# Mutating a helical minibinder against endonuclease III

Endonuclease III is a DNA repair enzyme that removes oxidized pyrimidines. The target sequence came from Lentisphaerota and may represent a single domain. Its binding site joined the N-terminal helix to a short helix and loops near the C-terminus.

Target sequence: MKVLERRKDYICVEIYRTLFSIYGKVKCPLFYRTPFQLLISVILSAQCTDERVNKTVSGLFAKYPDSMALSEADVNEIEKIIKPIGLYKIKAKNIINAAKKLNEEFGGEIPETIEKLTELPGVGRKTANVIISHLFDGYGFAVDTHVNRVLNRIGIVNTHNPYKIEMLIMKLMSHESLGNFSLLLIMHGRNTCLARTPKCPDCAINNLCRKRL

Starting binder, 65 residues: SDDEEFLEELRDWMENQKENAKRNPEWLRIYKELVKEMAKAKSADEAFEIYMKYSRKFAEVLRRQ

Co-folded model of the target and the binder:
Amino acid sequence: MKVLERRKDYICVEIYRTLFSIYGKVKCPLFYRTPFQLLISVILSAQCTDERVNKTVSGLFAKYPDSMALSEADVNEIEKIIKPIGLYKIKAKNIINAAKKLNEEFGGEIPETIEKLTELPGVGRKTANVIISHLFDGYGFAVDTHVNRVLNRIGIVNTHNPYKIEMLIMKLMSHESLGNFSLLLIMHGRNTCLARTPKCPDCAINNLCRKRL
Amino acid sequence: SDDEEFLEELRDWMENQKENAKRNPEWLRIYKELVKEMAKAKSADEAFEIYMKYSRKFAEVLRRQ
Repeated sequence: MKVLERRKDYICVEIYRTLFSIYGKVKCPLFYRTPFQLLISVILSAQCTDERVNKTVSGLFAKYPDSMALSEADVNEIEKIIKPIGLYKIKAKNIINAAKKLNEEFGGEIPETIEKLTELPGVGRKTANVIISHLFDGYGFAVDTHVNRVLNRIGIVNTHNPYKIEMLIMKLMSHESLGNFSLLLIMHGRNTCLARTPKCPDCAINNLCRKRL
Repeated sequence: SDDEEFLEELRDWMENQKENAKRNPEWLRIYKELVKEMAKAKSADEAFEIYMKYSRKFAEVLRRQ
């Protein structure tokens, strides 16, 4: 293995170990009782805070707990329930249609692959990776703005393209670790490697970082 | 080449450790040792072994704080 590849592998393993010692297995911040409810919560979370989604979905899931119930819902009733969530009109259509497609094409069960998940309305590649990381034990590596920023600043990657970042990291990490690794990097980006004034003096992985700000 | 790219990344990394050393006396002590040992490296492989050794020493400083 070439030295450059060995360094990237070393850095990824050490970042994982260090951040895991701080955060552990990252729990999903979104409320759900079932895989279906997680799917809906993640769709609603697009461009929205987890706190706002969580406050809203308890009422939604009390009335529409599964894909059969939601697929038959009146879109105007869904809009009323989720109105506090940004883009609620299109999200209401998307979650009803996602429930319908889930029932019609996937037997009411959450598909396990990015390709099948992205067939659902309101599910892009980032959303699919988040779902996989929480439901299917580490096969997904979600690349959001935090992951993008942190990996580029450390210098593991030199691209802002989320798909290229995903492919590069998938080569370096075991599939069991990918989901939690993305979540650990998100936590690091939220708490330490801030967009606007990174807390580099307090950064637990400063010893590994090229500091490409 | 691959070695040239690694050595460029290593220079960036060492510059960051130099910056860290300005604010931390233990980091400075380890950084001075790093510079001495790295000056003796005759290959990218040797430089990588030194990199790993010292990244772990810096990690120990972080854990004790």

All structures and outcomes described here were computed, and none was tested experimentally.

Binder helix 1 ran from target L4 and R7 toward N206 and R210. Helix 2 placed W27 against target N207, while helix 3 lay across target V3, R6, Y10 and N207. Each binder mutant was made from, and compared with, the best design so far, called the reference.

## 1. D2I and A59Y

Together, D2I and A59Y were predicted to impair binding severely. Binder D2 had hydrogen-bonded to the backbone of target L4. Isoleucine still rested against target K2 and L4, but its side chain could not accept that bond. Binder Y59 added bulk while only grazing the target. Either mutation could have been responsible.

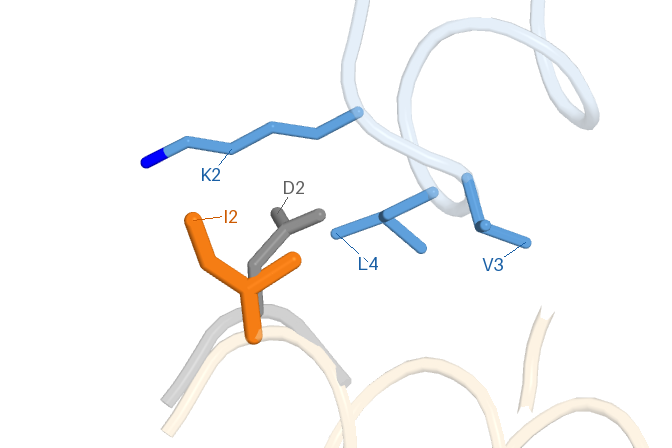
D2I beside target K2, V3 and L4, with the old side chain gray, the new one orange and target residues blue. In every panel, a dashed line is a polar contact in that particular model; some don't hold up in repeat predictions, and the text doesn't count them.

## 2. M52K and A59G

The mutant carrying M52K and A59G ranked higher and became the reference. Binder K52 lay against target Y10, as methionine had, and position 59 remained marginal. Elsewhere, binder D3 and D45 gained salt bridges to target R7, while binder E9 switched from target R7 to K8. This rearrangement may have helped, since contacts at the mutated positions did not explain the gain.

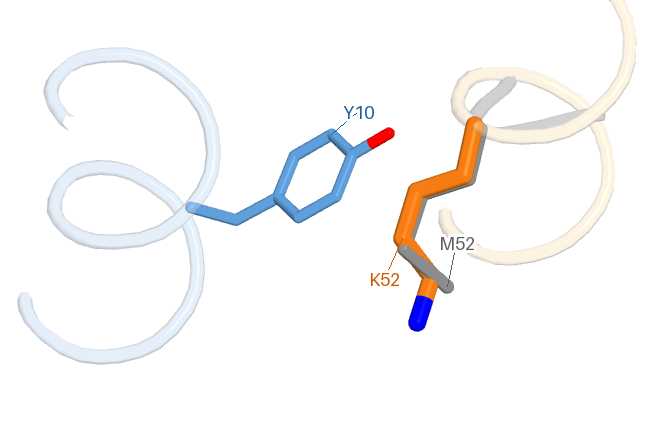
M52K next to target Y10.

## 3. D12E and S55I

D12E with S55I left the ranking essentially unchanged. The longer binder E12 reached target R212 while keeping its salt bridge to R210, and binder I55 met target L208. Binder Y51, however, lost contact with target Y10, possibly offsetting those additions. The reference stayed.

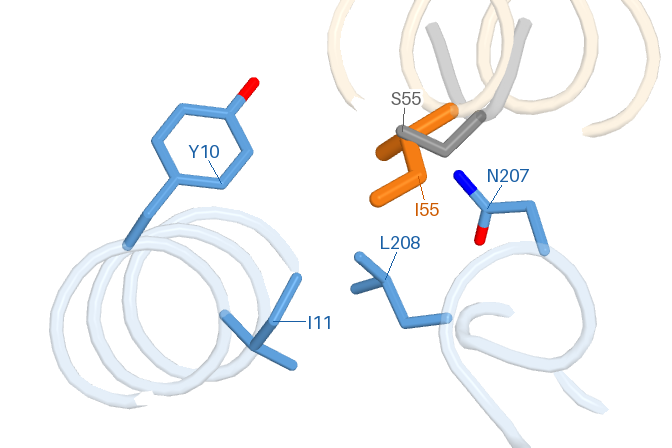
S55I among target Y10, I11, N207 and L208.

## 4. D3G, W13Y, Y51L and R56K

With D3G, W13Y, Y51L and R56K, the modelled interface deteriorated sharply. Binder W13 had hydrogen-bonded to the backbone of target N207 and leaned on L208, and tyrosine did neither. Binder L51 gave up the packing against target Y10 and I11, and binder G3 lost the salt bridge to target R7. Position 56 remained peripheral. Several losses probably contributed.

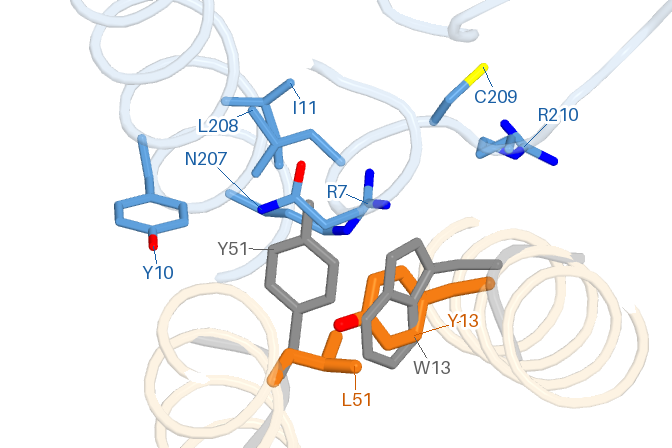
W13Y and Y51L near target R7, Y10, I11, N207 and L208.

## 5. K52A and R56A

The double mutant K52A/R56A underperformed in silico. Binder A52 still touched target Y10, which position 56 only brushed before and after. The salt bridges gained in mutant 2 disappeared, suggesting an indirect effect of shortening these basic side chains.

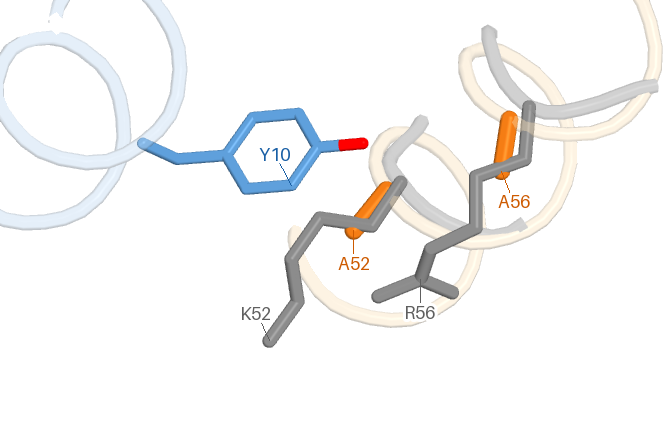
K52A and R56A beside target Y10.

## 6. D12E, M38I, Y51E and S55I

Combining D12E, M38I, Y51E and S55I was predicted to improve binding, and all four were carried forward. Binder E51 exchanged aromatic packing against target Y10 and I11 for a salt bridge with R7. Binder I55 contacted target Y10 and L208, and binder E12 paired with target R210 and R212.

Because D12E and S55I had been neutral in mutant 3, the gain apparently required Y51E, M38I or both. Glutamate suited the nearby arginine, but an indirect contribution from binder I38, which had no stable target contact, could not be excluded.

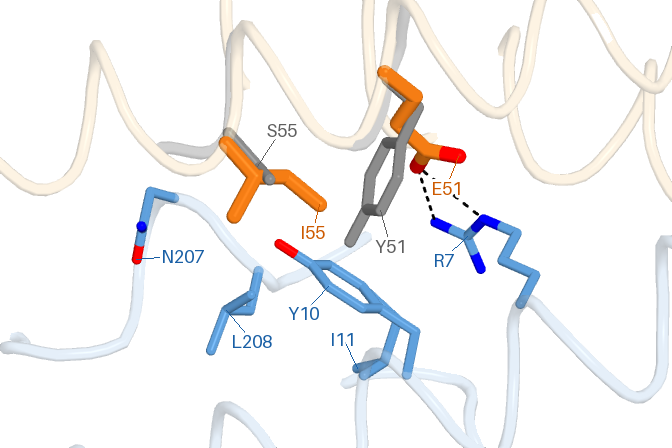
S55I and Y51E facing target R7, Y10, I11, N207 and L208.

## 7. F6P, W27Y, A44L and E51K

F6P, W27Y, A44L and E51K together ranked far lower. No reliable complex was predicted, so the new contacts were unknown. Proline may have disrupted helix 1 where binder F6 had covered target V3 and R7, and binder K51 may have repelled that arginine.

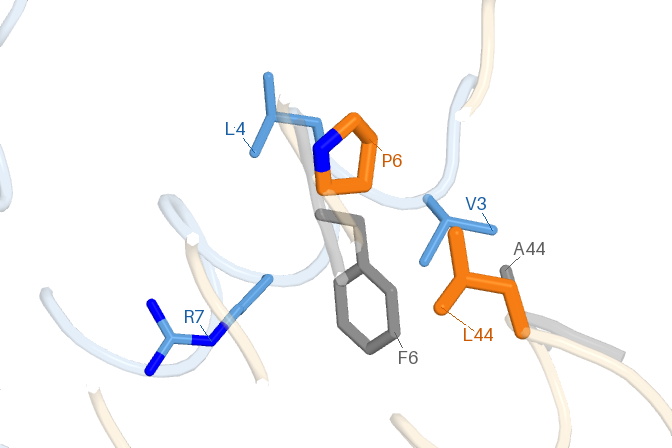
F6P and A44L overlaid on the reference pose, near target V3, L4 and R7.

## 8. N16F and N20H

N16F and N20H were predicted to impair binding. Binder N16 had hydrogen-bonded to target N206 and the backbone of C209, and binder N20 also to target N206. Phenylalanine instead rested against target R210 and K211, while histidine scarcely reached N206. The packing apparently did not compensate for the lost polar network.

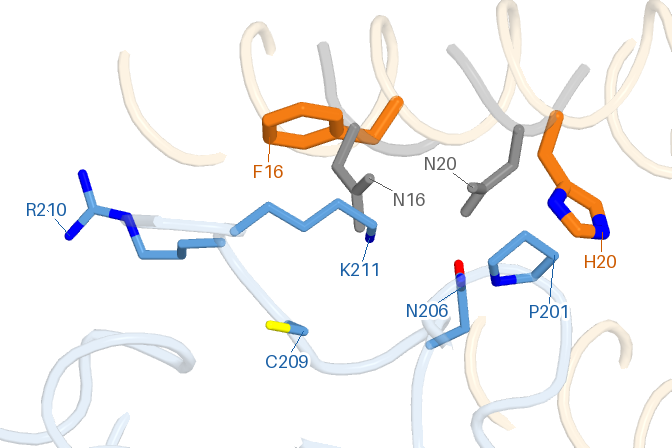
N16F and N20H beside target N206, C209, R210 and K211.

## 9. E12R, E19Y, K52R and L62W

The combination of E12R, E19Y, K52R and L62W ranked about level with the reference and was not kept. Binder R12 replaced salt bridges with a like-charge approach to target R210. Binder W62 kept contact with target A204 but traded N207 for C203. Binder R52 stayed on target Y10, and binder Y19 made little contact. The charge reversal was either tolerated or masked.

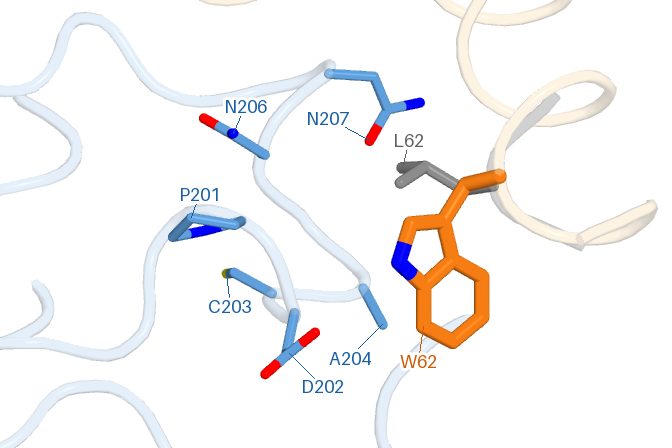
L62W near target C203, A204 and N207.

## 10. E9M and K52R

E9M with K52R made little difference to predicted binding, so the reference stood. Binder M9 lost the salt bridges to target R7, K8 and R210 but preserved packing against L4, R7 and R210. Binder R52 again met target Y10. A charge at position 9 thus seemed dispensable here.

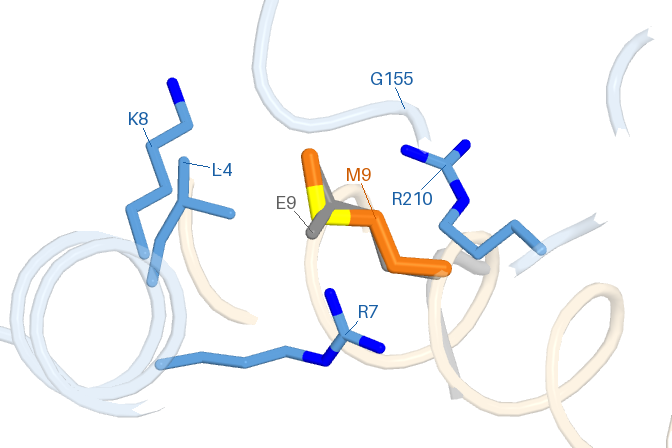
E9M among target L4, R7, K8 and R210.

## 11. E5K, N16V, Q17H and D45L

A mutant bearing E5K, N16V, Q17H and D45L roughly matched the reference in silico and was set aside. Binder V16 and H17 lost hydrogen bonds around target N206, packing instead against R210 and K211, and against N207, respectively. Binder L45 traded a salt bridge with target R6 for contact with V3, while binder K5 stayed on target L4. New packing may have balanced the polar losses.

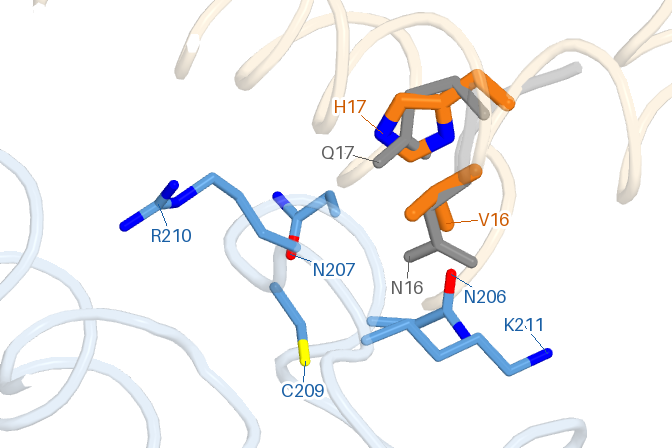
N16V and Q17H near target N206, N207, R210 and K211.

## 12. E19D, E51L, F58R and L62V

E19D, E51L, F58R and L62V greatly impaired predicted binding, and the binder could not be placed with confidence. Leucine could not preserve the salt bridge from binder E51 to target R7, and valine shortened a side chain that had reached target A204 and N207. Both were plausible causes, but neither was isolated.

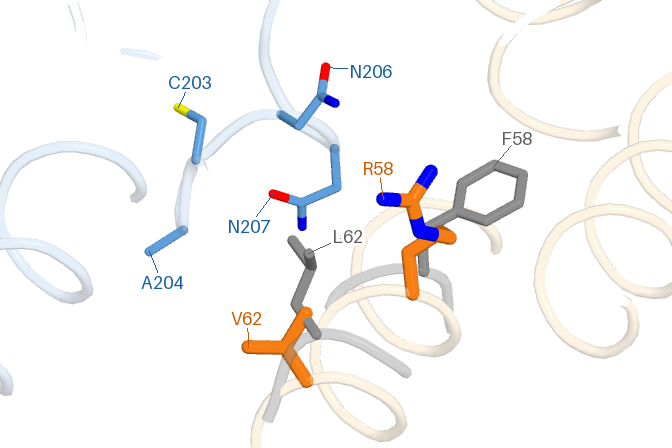
L62V and F58R overlaid on the reference pose, beside target A204 and N207.

## 13. K52M and I55S

The reversions K52M and I55S ranked lower. Binder M52 still touched target Y10. Binder S55 hydrogen-bonded to target N207 but lost the nonpolar contacts with Y10 and L208. This suggested that isoleucine was useful in this background, although losing the lysine may also have mattered.

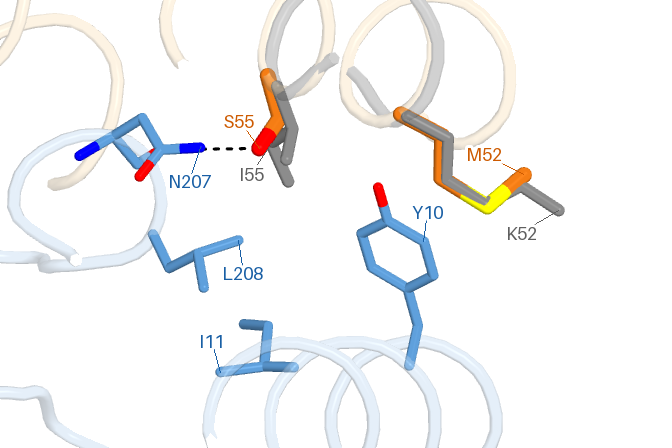
I55S and K52M beside target Y10, N207 and L208.

## 14. E5I, E9R, E12M and F58M

With E5I, E9R, E12M and F58M, the design underperformed badly in silico and yielded no dependable binding geometry. Binder E9 and E12 had paired with target R7, K8, R210 and R212. Removing both acids while adding an arginine may have created repulsion, though the other mutations could have contributed.

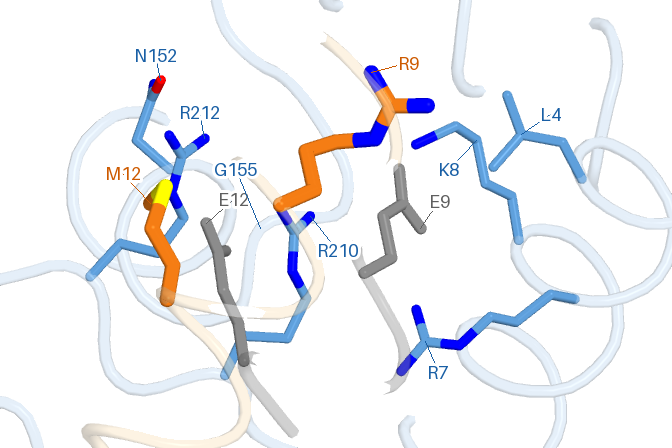
E9R and E12M overlaid on the reference pose, near target R7, K8, R210 and R212.

## 15. E12L, Q17N, D45N and K52H

The set E12L, Q17N, D45N and K52H ranked far below the reference. Binder L12 lost the salt bridges to target R210 and R212, and binder N45 held target R6 by a hydrogen bond instead of a salt bridge. Binder N17 lost the bond to the backbone of target N206, while binder H52 remained on target Y10. Positions 12, 17 and 45 had tolerated other changes, so the losses may have been cumulative.

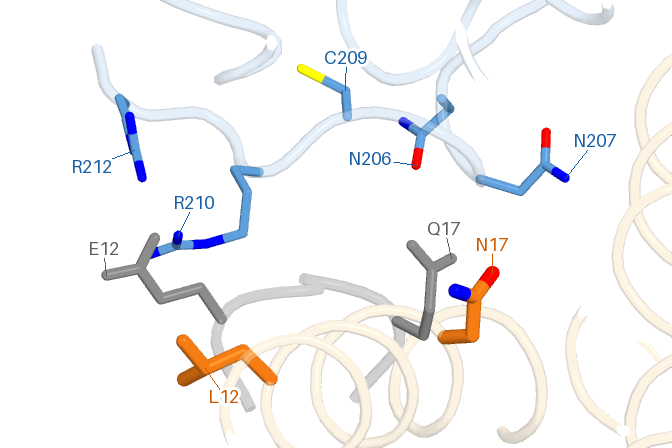
E12L and Q17N near target N206, N207, R210 and R212.

## 16. F6I, W13I, E51W and I55H

After F6I, W13I, E51W and I55H, the modelled interface deteriorated markedly. Binder I6 retained its partners, but binder I13 lost the hydrogen bond to the backbone of target N207. Binder W51 abandoned target R7 for Y10 and L208, and binder H55 no longer reached target Y10. As in mutant 4, removal of binder W13 accompanied a large decline without being its proven cause.

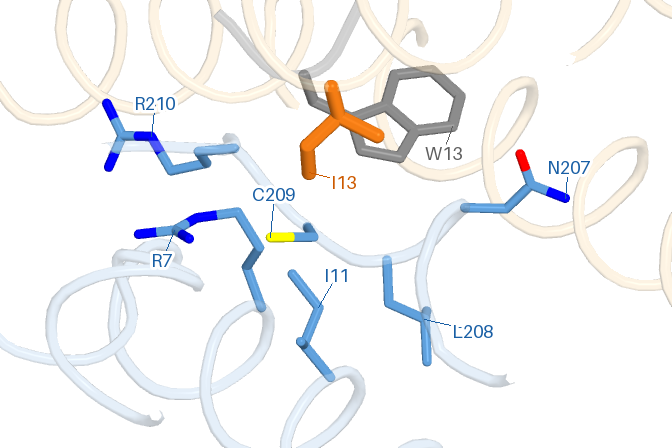
W13I among target R7, N207, L208 and R210.

## 17. E9Y and E12F

E9Y and E12F left predicted binding about the same and were not adopted. Both positions lost their salt bridges, leaving binder Y9 against target L4 and binder F12 against target R210. Aromatic packing may have substituted for charge pairing, which argued against loss of these acids alone explaining mutant 14.

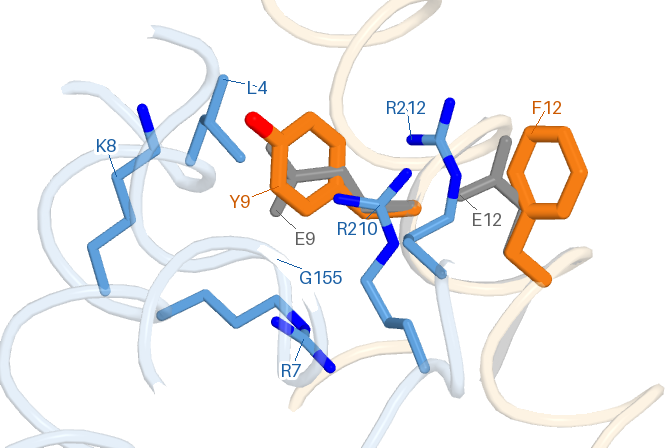
E9Y and E12F beside target L4, R7, K8, R210 and R212.

## The final design and the target's preferences

Mutant 6 was the best design, carrying D12E, M38I, Y51E, M52K, S55I and A59G. It ranked far above the start, and its interface was predicted with confidence.

Final sequence: SDDEEFLEELREWMENQKENAKRNPEWLRIYKELVKEIAKAKSADEAFEIEKKYIRKFGEVLRRQ

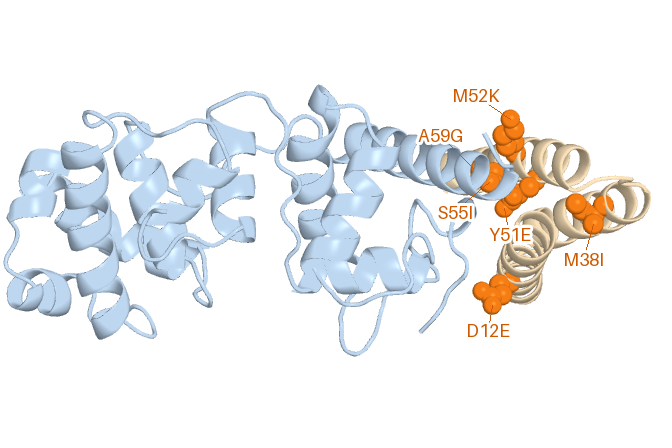
The final complex, with the target pale blue, the binder pale orange and side chains that differ from the start as orange spheres.

The predictions favored a binder that combined nonpolar packing with acids facing the target's basic residues. Because mutations always came in groups, individual preferences remained inferences. On helix 3, the favored arrangement was an acid at 51 for target R7, a hydrophobic side chain at 55 for target Y10 and L208, and lysine or arginine at 52 beside target Y10. Binder F48 and L62 supplied flanking packing.

On helix 1, the predictions favored keeping D2 and W13 for their hydrogen bonds to the target backbone, F6 for packing, and the N16/N20 amides near target N206, although valine at 16 was tolerated in one combination. Binder positions 9 and 12 accepted acidic or aromatic side chains. The changes to avoid were those seen in the poorest mutants: proline within helix 1, replacement of binder W13 or E51, and removal of several acids together with other interface changes.